Scientist: The target is arsenate reductase from Ignatzschineria: MIVYGIKNCDTMKKAFTWLDNHKIDYQFQDYRNPPLPAETLLELIDKIGLDQLVNKRSTSWRALSESEKKSVMERSEAVAILQAHPTLIKRPVVVTADQAFVGFSDALYSETFLK

The starting nanobody, numbered sequentially like the target, is: QVQLVESGGGLVQPGGSLRLSCAASGFTLEEHIMNWVRQPPGKGLEWVSGIEADDGGATYADSVEGRFTIIRDNDKKMVYLQMTSLKTEDTAVYYCAREDLSKDSDDDYTLIVEGQGTQVTVSS

Computed backbone of the complex, before any changes:
């Protein structure tokens, strides 16, 4: 299981604490430096969808031009923009063998991992 | 308990400068996305500037880019907004806010306004 995001971030630390408390193993990967490879981003887009993957209420989104806001929601154009502005990507991003999802809440993680 | 206390507002002439301060307590400042938002008279909240967690970059609304600078001092637990070349359109109550990254809030406002704000008035 891989968890993407920014390690020193409040939401990420909540997710790590939850996973650690429930003895769930994971590998962490930062998605800023270097930005995720195009192939990885395309896989996330295909599994999660751009509507879920991109944080349209974030500071990074607010800073985009209107052209960039349109382009980042199109699969053919999104990768370059997400590589240039990685913080547009919601966090945490979790990828398991059979699913991918974004965000953290106790309810989401309990339903996902504690079935 | 989380607290954000804004200060440094005042009356200033067009073209003037002010530095706003936001004192943060009850959370680890460097782990949060921090923002300045403003409420002009008779209008809703308008995003001004943001600074990413973990010594990340700063971003600005088009209307303030090149005139305003957001600064975070993690040791002093302060966020600042250095404002220059102020215009009458910059008149507003300014708030410091944390960004909420909660998954279950697609319809919720992602910025948490917790302070009373500080009034900036730009008038000749």
């Amino acid at each position: 299981m891989i968890v993407y995001g920014i390690k020193n971030c409040d939401t990420m630390k909540k997710a790590f604490t939850w996973l650690d408390n429930h003895k769930i193993d994971y590998q962490f990967q930062d998605y800023r430096n270097p930005p995720l490879p195009a192939e990885t981003l395309l896989e996330l887009i295909d599994k999660i969808g751009l509507d879920q993957l991109v944080n349209k209420r974030s500071t990074s989104w607010r800073a985009l031009s209107e052209s960039e806001k349109k382009s980042v929601m199109e699969r053919s154009e999104a990768v370059a923009i997400l590589q240039a502005h990685p913080t547009l990507i919601k966090r945490p991003v979790v990828v398991t063998a059979d699913q991918a999802f974004v965000g953290f809440s106790d309810a989401l993680y309990s339903e996902t991992f504690l079935k | 308990q989380v607290q954000l206390v804004e200060s440094g507002g005042g009356l200033v002439q067009p073209g003037g400068s002010l530095r706003l301060s936001c004192a943060a307590s009850g959370f680890t400042l460097e782990e949060h996305i921090m923002n300045w938002v403003r409420q002009p008279p008779g209008k809703g909240l308008e995003w001004v500037s943001g600074i990413e967690a973990d010594d990340g970059g700063a971003t600005y609304a088009d209307s303030v880019e090149g005139r305003f600078t957001i600064i975070r001092d993690n040791d002093k637990k302060m966020v600042y907004l250095q404002m220059t070349s102020l215009k009458t359109e910059d008149t507003a109550v300014y708030y410091c806010a944390r960004e909420d990254l909660s998954k279950d809030s697609d319809d919720d406002y992602t910025l948490i306004v917790e302070g009373q704000g500080t009034q900036v008035t730009v008038s000749s």

All structures and binding changes here are computed predictions, not measurements.

If we make Glu52Asp in the binder, do we lose affinity?

Colleague: Yes, predicted affinity falls sharply. Glu52 rests against target Ile6 and Thr87 and forms a salt bridge with Arg91. With aspartate, no reliable complex emerges. It keeps the charge but is one carbon shorter, so reach probably matters.

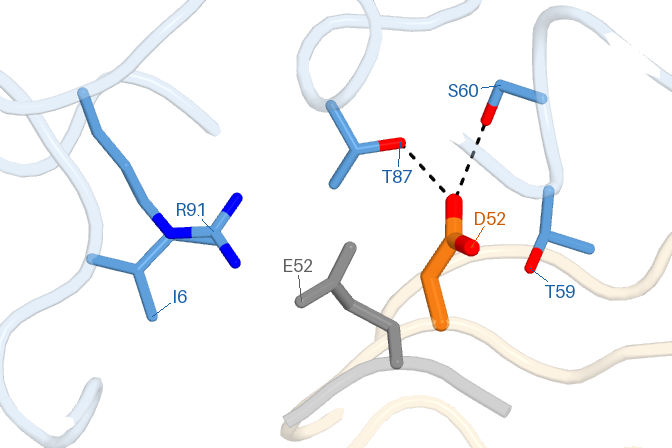
Glu52Asp near target Ile6, Thr87 and Arg91, with the old side chain gray, the new one orange and the target blue. Only one of the repeated predictions is pictured each time, with dashes for its possible hydrogen bonds; the text follows the consensus of the predictions, so the two can differ.

Scientist: What does Lys103Glu do to the interaction?

Colleague: It is predicted to tighten it, and this variant becomes the reference. The lysine only grazes target Phe104, and the glutamate only grazes Arg57, so contacts explain little. An acid may better suit this arginine-rich surface.

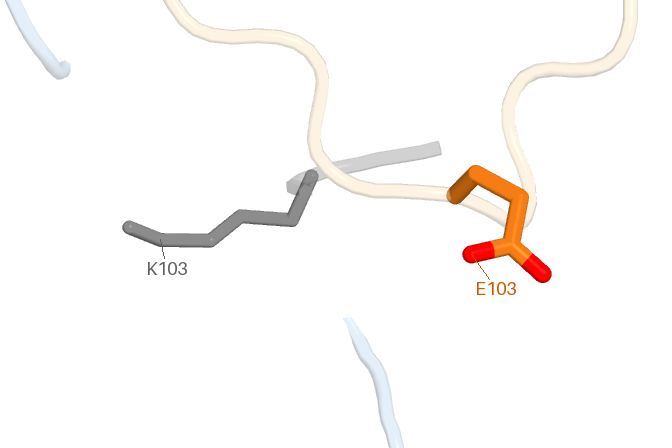
Lys103Glu, with the old binder laid onto the new pose.

Scientist: With Glu99Gln, is binding tightened or loosened?

Colleague: Loosened, in the model. Glu99's salt bridge to target Arg62 gives way to a hydrogen bond with the Arg57 backbone, and binder Leu101 loses its backbone bond to target Thr11. A neutral amide seems a poor substitute for the charge.

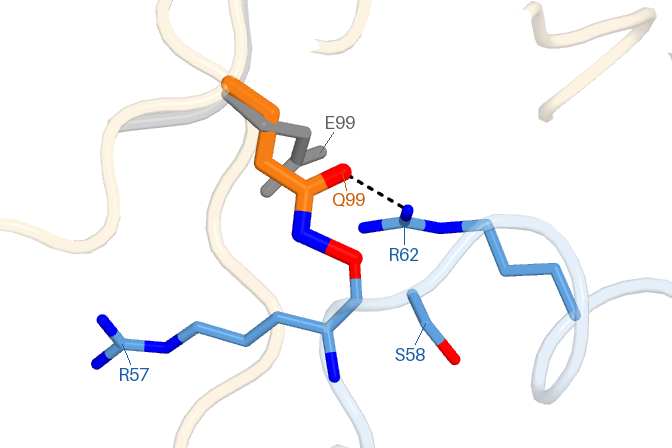
Glu99Gln beside target Arg57, Ser58 and Arg62.

Scientist: Is it true that Ile51Arg binds more poorly than the reference?

Colleague: Yes, far more poorly by prediction, with no dependable binding mode. Ile51 hardly meets target Thr59, so lost contact doesn't explain it. A long, charged side chain might disturb the nanobody's own packing next to Glu52.

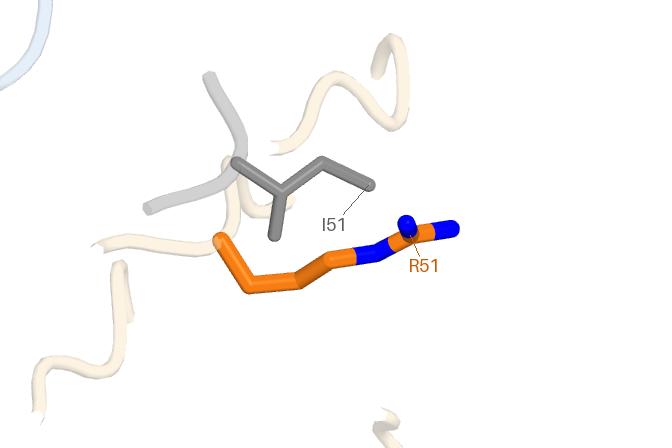
Ile51Arg in the binder.

Scientist: Following Asp107Glu, how does the binder compare with the reference?

Colleague: It is expected to bind comparably, and Asp107 stays. The salt bridge to target Lys56 disappears and the glutamate finds no lasting partner, but binder Tyr109 settles against that lysine, perhaps compensating.

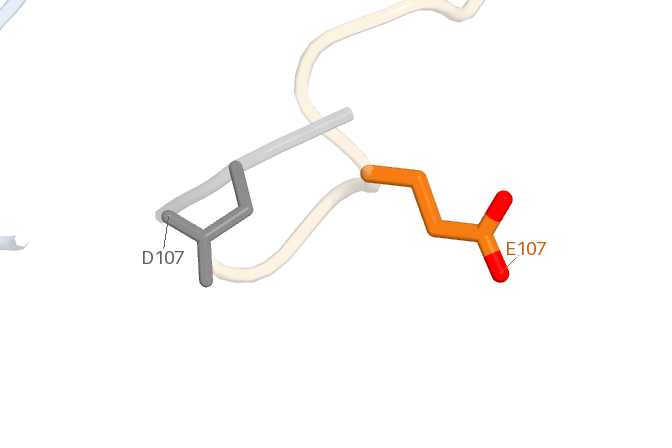
Asp107Glu, with the old binder laid onto the new pose.

Scientist: If we make Glu52Ser, does affinity drop?

Colleague: Yes, computed affinity drops steeply, and the binder's placement becomes uncertain. Small, neutral serine can presumably replace neither the packing against target Thr87 nor the salt bridge to Arg91.

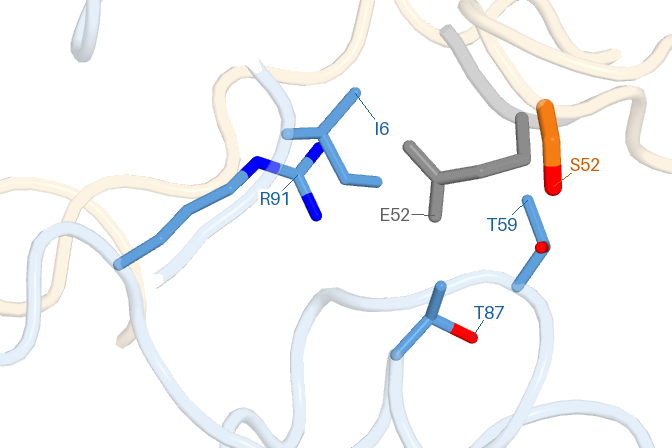
Glu52Ser laid onto the reference pose, near target Ile6, Thr87 and Arg91.

Scientist: Say what Gly50Ala does to the interaction.

Colleague: It greatly loosens the modelled interaction, leaving no convincing complex. Gly50 just brushes target Thr59. Alanine adds only a methyl group, so I infer that space is tight or that the backbone needs glycine's flexibility.

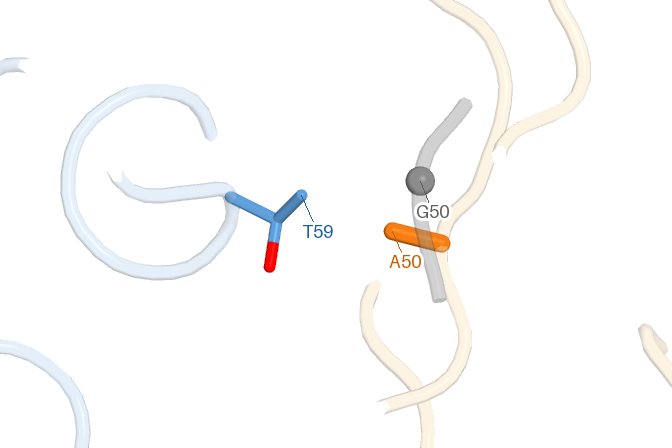
Gly50Ala beside target Thr59.

Scientist: With Glu52Trp, is binding tighter or looser?

Colleague: Much looser, the prediction says, and no trustworthy pose remains. Tryptophan cannot reproduce glutamate's charge pairing with target Arg91, and its rigid rings may not fit beside Thr87. Extra bulk apparently cannot stand in for a well-placed acid.

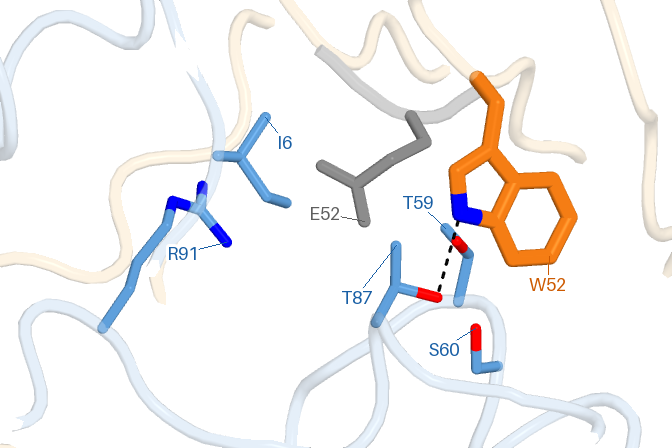
Glu52Trp near target Ile6, Thr87 and Arg91.

Scientist: Does Glu31Asp bind more weakly than the reference?

Colleague: Yes, it is predicted to be far weaker, with no clear docking position. Glu31 lies along target Asn8, Cys9, Asp10 and Lys13, making a backbone-to-backbone hydrogen bond with Asp10 and a salt bridge with Lys13. Shortening it may pull the charge away from Lys13 while leaving it near Asp10, which repels it.

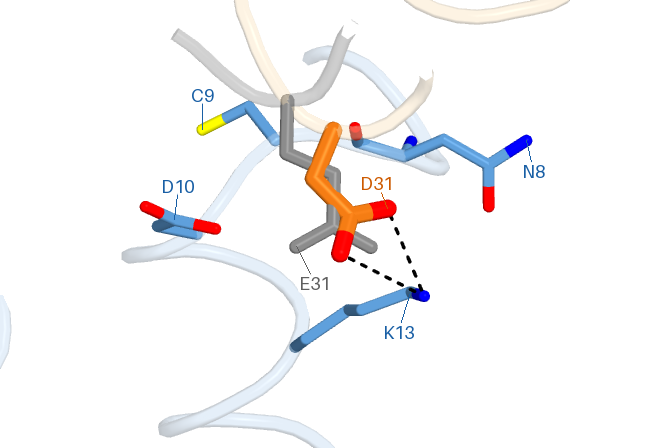
Glu31Asp beside target Asn8, Cys9, Asp10 and Lys13.

Scientist: How does Asp54Ser compare with the reference?

Colleague: Its modelled binding is far worse, and the complex is no longer well defined. Asp54 sits against target Ile6 and Asn8 and pairs with Arg32. Serine can hydrogen-bond but has no charge, so losing that salt bridge is a likely cause.

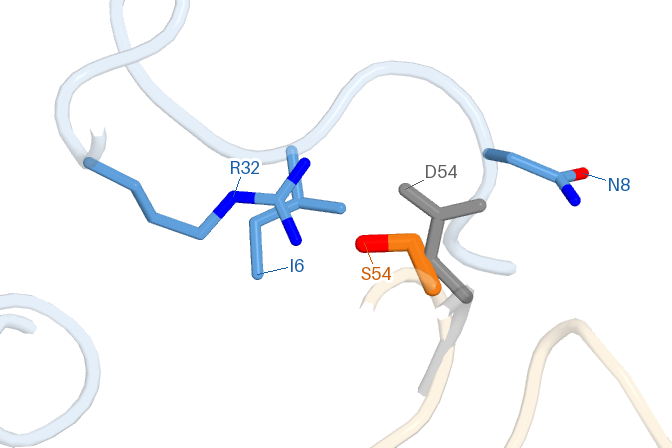
Asp54Ser laid onto the reference pose, near target Ile6, Asn8 and Arg32.

Scientist: Does Ser102Met cost us affinity?

Colleague: Yes, predicted affinity falls. Serine lightly touches target Thr11, Lys14 and Phe104, whereas methionine only skims Arg57. Binder Glu31 also loses its packing against target Asn8 and Cys9, and binder Leu101 its backbone bond to target Thr11. The larger side chain may shift the binder off that patch.

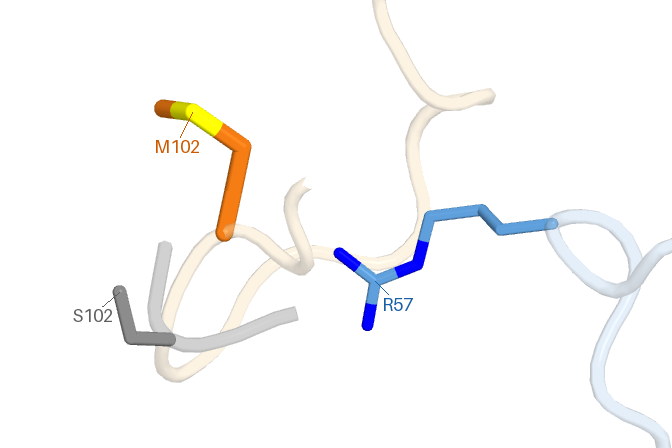
Ser102Met near target Arg57, with the old binder laid onto the new pose.

Scientist: What does Asp106Tyr do to the interaction?

Colleague: It tightens it greatly in the model, and joins Lys103Glu in the reference. Aspartate scarcely reaches target Gln52 and Lys90. Tyrosine packs against Asn55 and Lys90 and hydrogen-bonds to the Arg91 backbone, plausibly because its ring fills the gap and carries a hydroxyl across. Nearby, binder Ser105 and Asp108 gain backbone hydrogen bonds to target Arg57, and binder Tyr109 gains packing against target Lys56, suggesting the whole loop sits better.

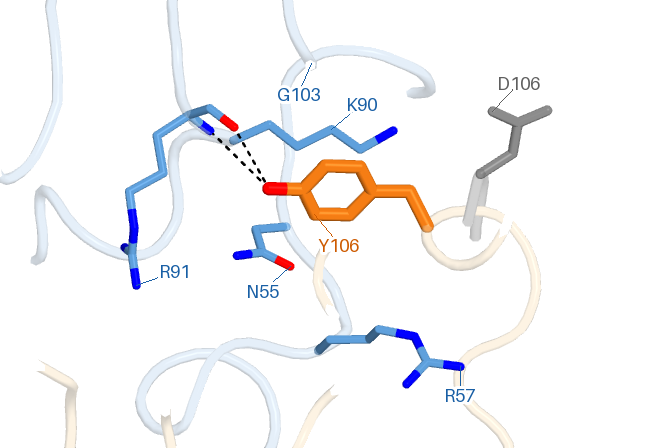
Asp106Tyr among target Asn55, Arg57, Lys90 and Arg91, with the old binder laid onto the new pose.

Scientist: Does Asp108Glu tighten or loosen binding?

Colleague: It loosens it, by prediction. Asp108 bonds through its backbone to target Arg57. Glutamate instead lies against Lys56 and Trp61, hydrogen-bonds to Trp61 and pairs with Lys69. But packing is lost between binder Leu101 and target Arg57, and between binder Tyr106 and target Asn55. Reaching new partners may drag the loop out of a better position.

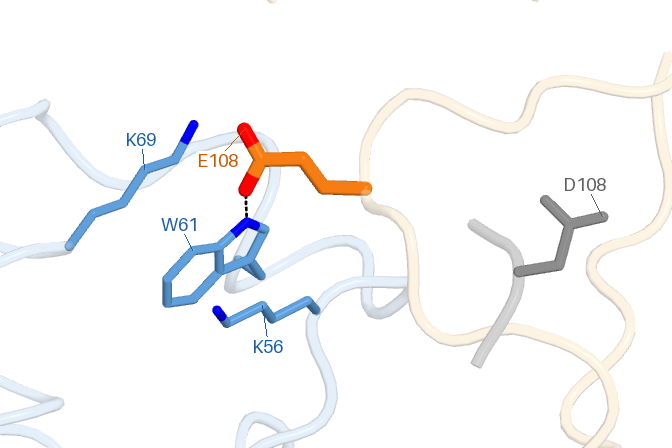
Asp108Glu near target Lys56, Trp61 and Lys69, with the old binder laid onto the new pose.

Scientist: Is Glu52Ser+Asp100Ser a poorer binder than the reference?

Colleague: Yes, far poorer as computed, without a credible pose. Glu52 supplies packing against target Ile6 and Thr87 and the Arg91 salt bridge, while Asp100 only brushes Arg57. Glu52Ser alone is already very damaging, so it could account for this; the effect of Asp100Ser remains unknown.

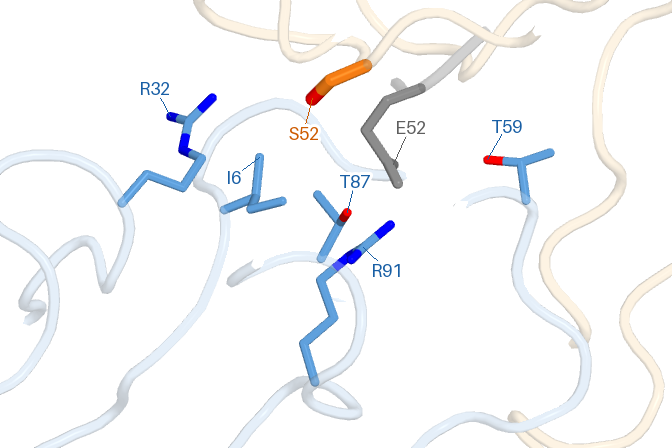
The Glu52Ser mutation of the pair, near target Ile6, Arg32, Thr87 and Arg91.

Scientist: Following Tyr109Ser, how does binding compare?

Colleague: It is predicted to be worse than the reference. Tyrosine leans on target Lys56 and bonds through its backbone to Arg62, whereas serine here merely grazes Arg57. Binder Glu99 also loses its salt bridge to Arg57. Target Thr59 trades contacts with the binder's own Thr59 for ones with binder Asn35, Trp47 and Glu99, apparently without making up the loss.

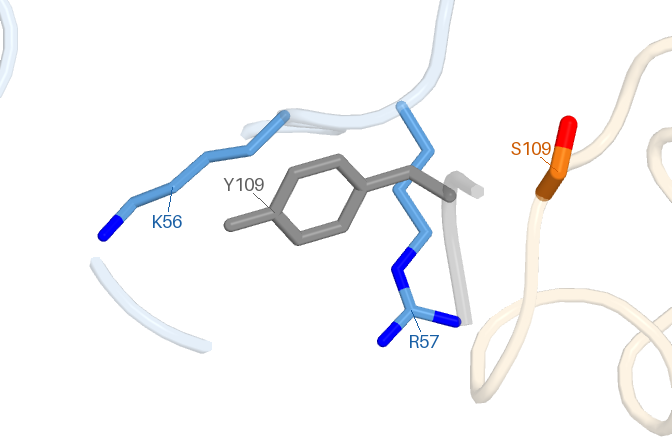
Tyr109Ser beside target Lys56 and Arg57.

Scientist: If we make Tyr109Ser+Thr110Asp, do we lose affinity?

Colleague: No, we gain predicted affinity, and both mutations enter the reference. This time Ser109 keeps the packing against target Lys56 and the backbone bond to Arg62. Thr110 has no consistent target contact, and Asp110 only just reaches Arg57 and Arg62. Since Tyr109Ser alone fares worse, Thr110Asp makes the difference in this pairing, perhaps by drawing the loop toward those arginines.

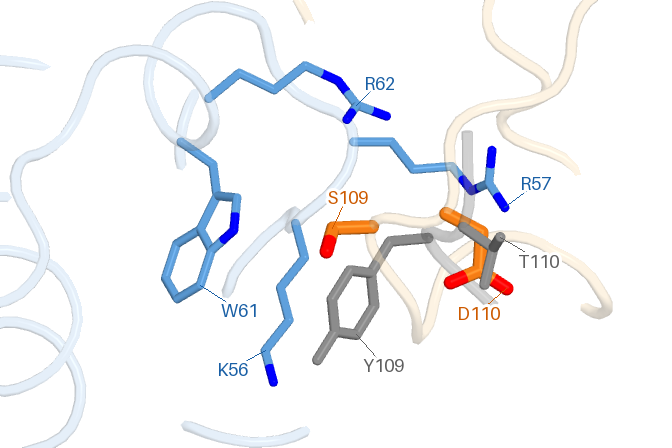
Tyr109Ser+Thr110Asp near target Lys56, Arg57, Trp61 and Arg62.

Scientist: Which variant ranks highest overall?

Colleague: Lys103Glu+Asp106Tyr+Tyr109Ser+Thr110Asp, which has a confidently modelled interface and is predicted to bind far better than the start: QVQLVESGGGLVQPGGSLRLSCAASGFTLEEHIMNWVRQPPGKGLEWVSGIEADDGGATYADSVEGRFTIIRDNDKKMVYLQMTSLKTEDTAVYYCAREDLSEDSYDDSDLIVEGQGTQVTVSS

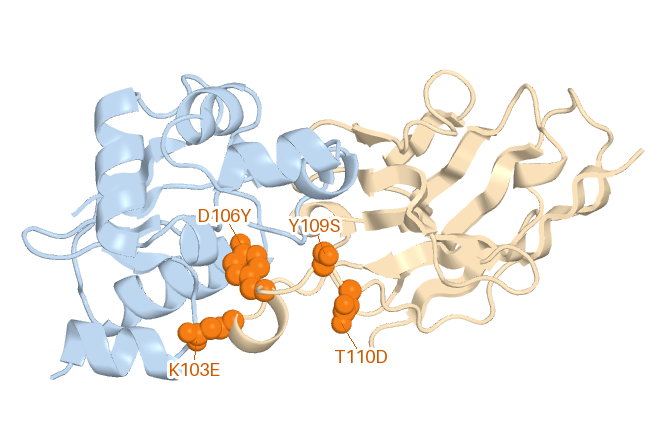
The final complex, with the target pale blue, the binder pale orange and the mutated side chains as orange spheres.

Scientist: So what does this target want from a binder?

Colleague: The predictions favor acids placed to meet its basic residues: binder Glu31 at target Lys13, Glu52 at Arg91, Asp54 at Arg32, and Glu99 at Arg57 and Arg62. Length matters as well as charge, with glutamate preferred at 31 and 52 and aspartate at 108, while 107 accepts either.

In the binder's long loop, they favor tyrosine at 106, against target Asn55 and Lys90, and backbone hydrogen bonds to target Arg57 and Arg62. They also favor glutamate at 103, which hydrogen-bonds to target Ser105 in the final complex, and serine at 109 when aspartate accompanies it at 110.

They argue against removing the charge at 52, 54 or 99, and against alanine at 50, arginine at 51 or methionine at 102, where the smaller originals hardly touch the target yet fare better. A new contact seems worthwhile only when the surrounding interface survives it.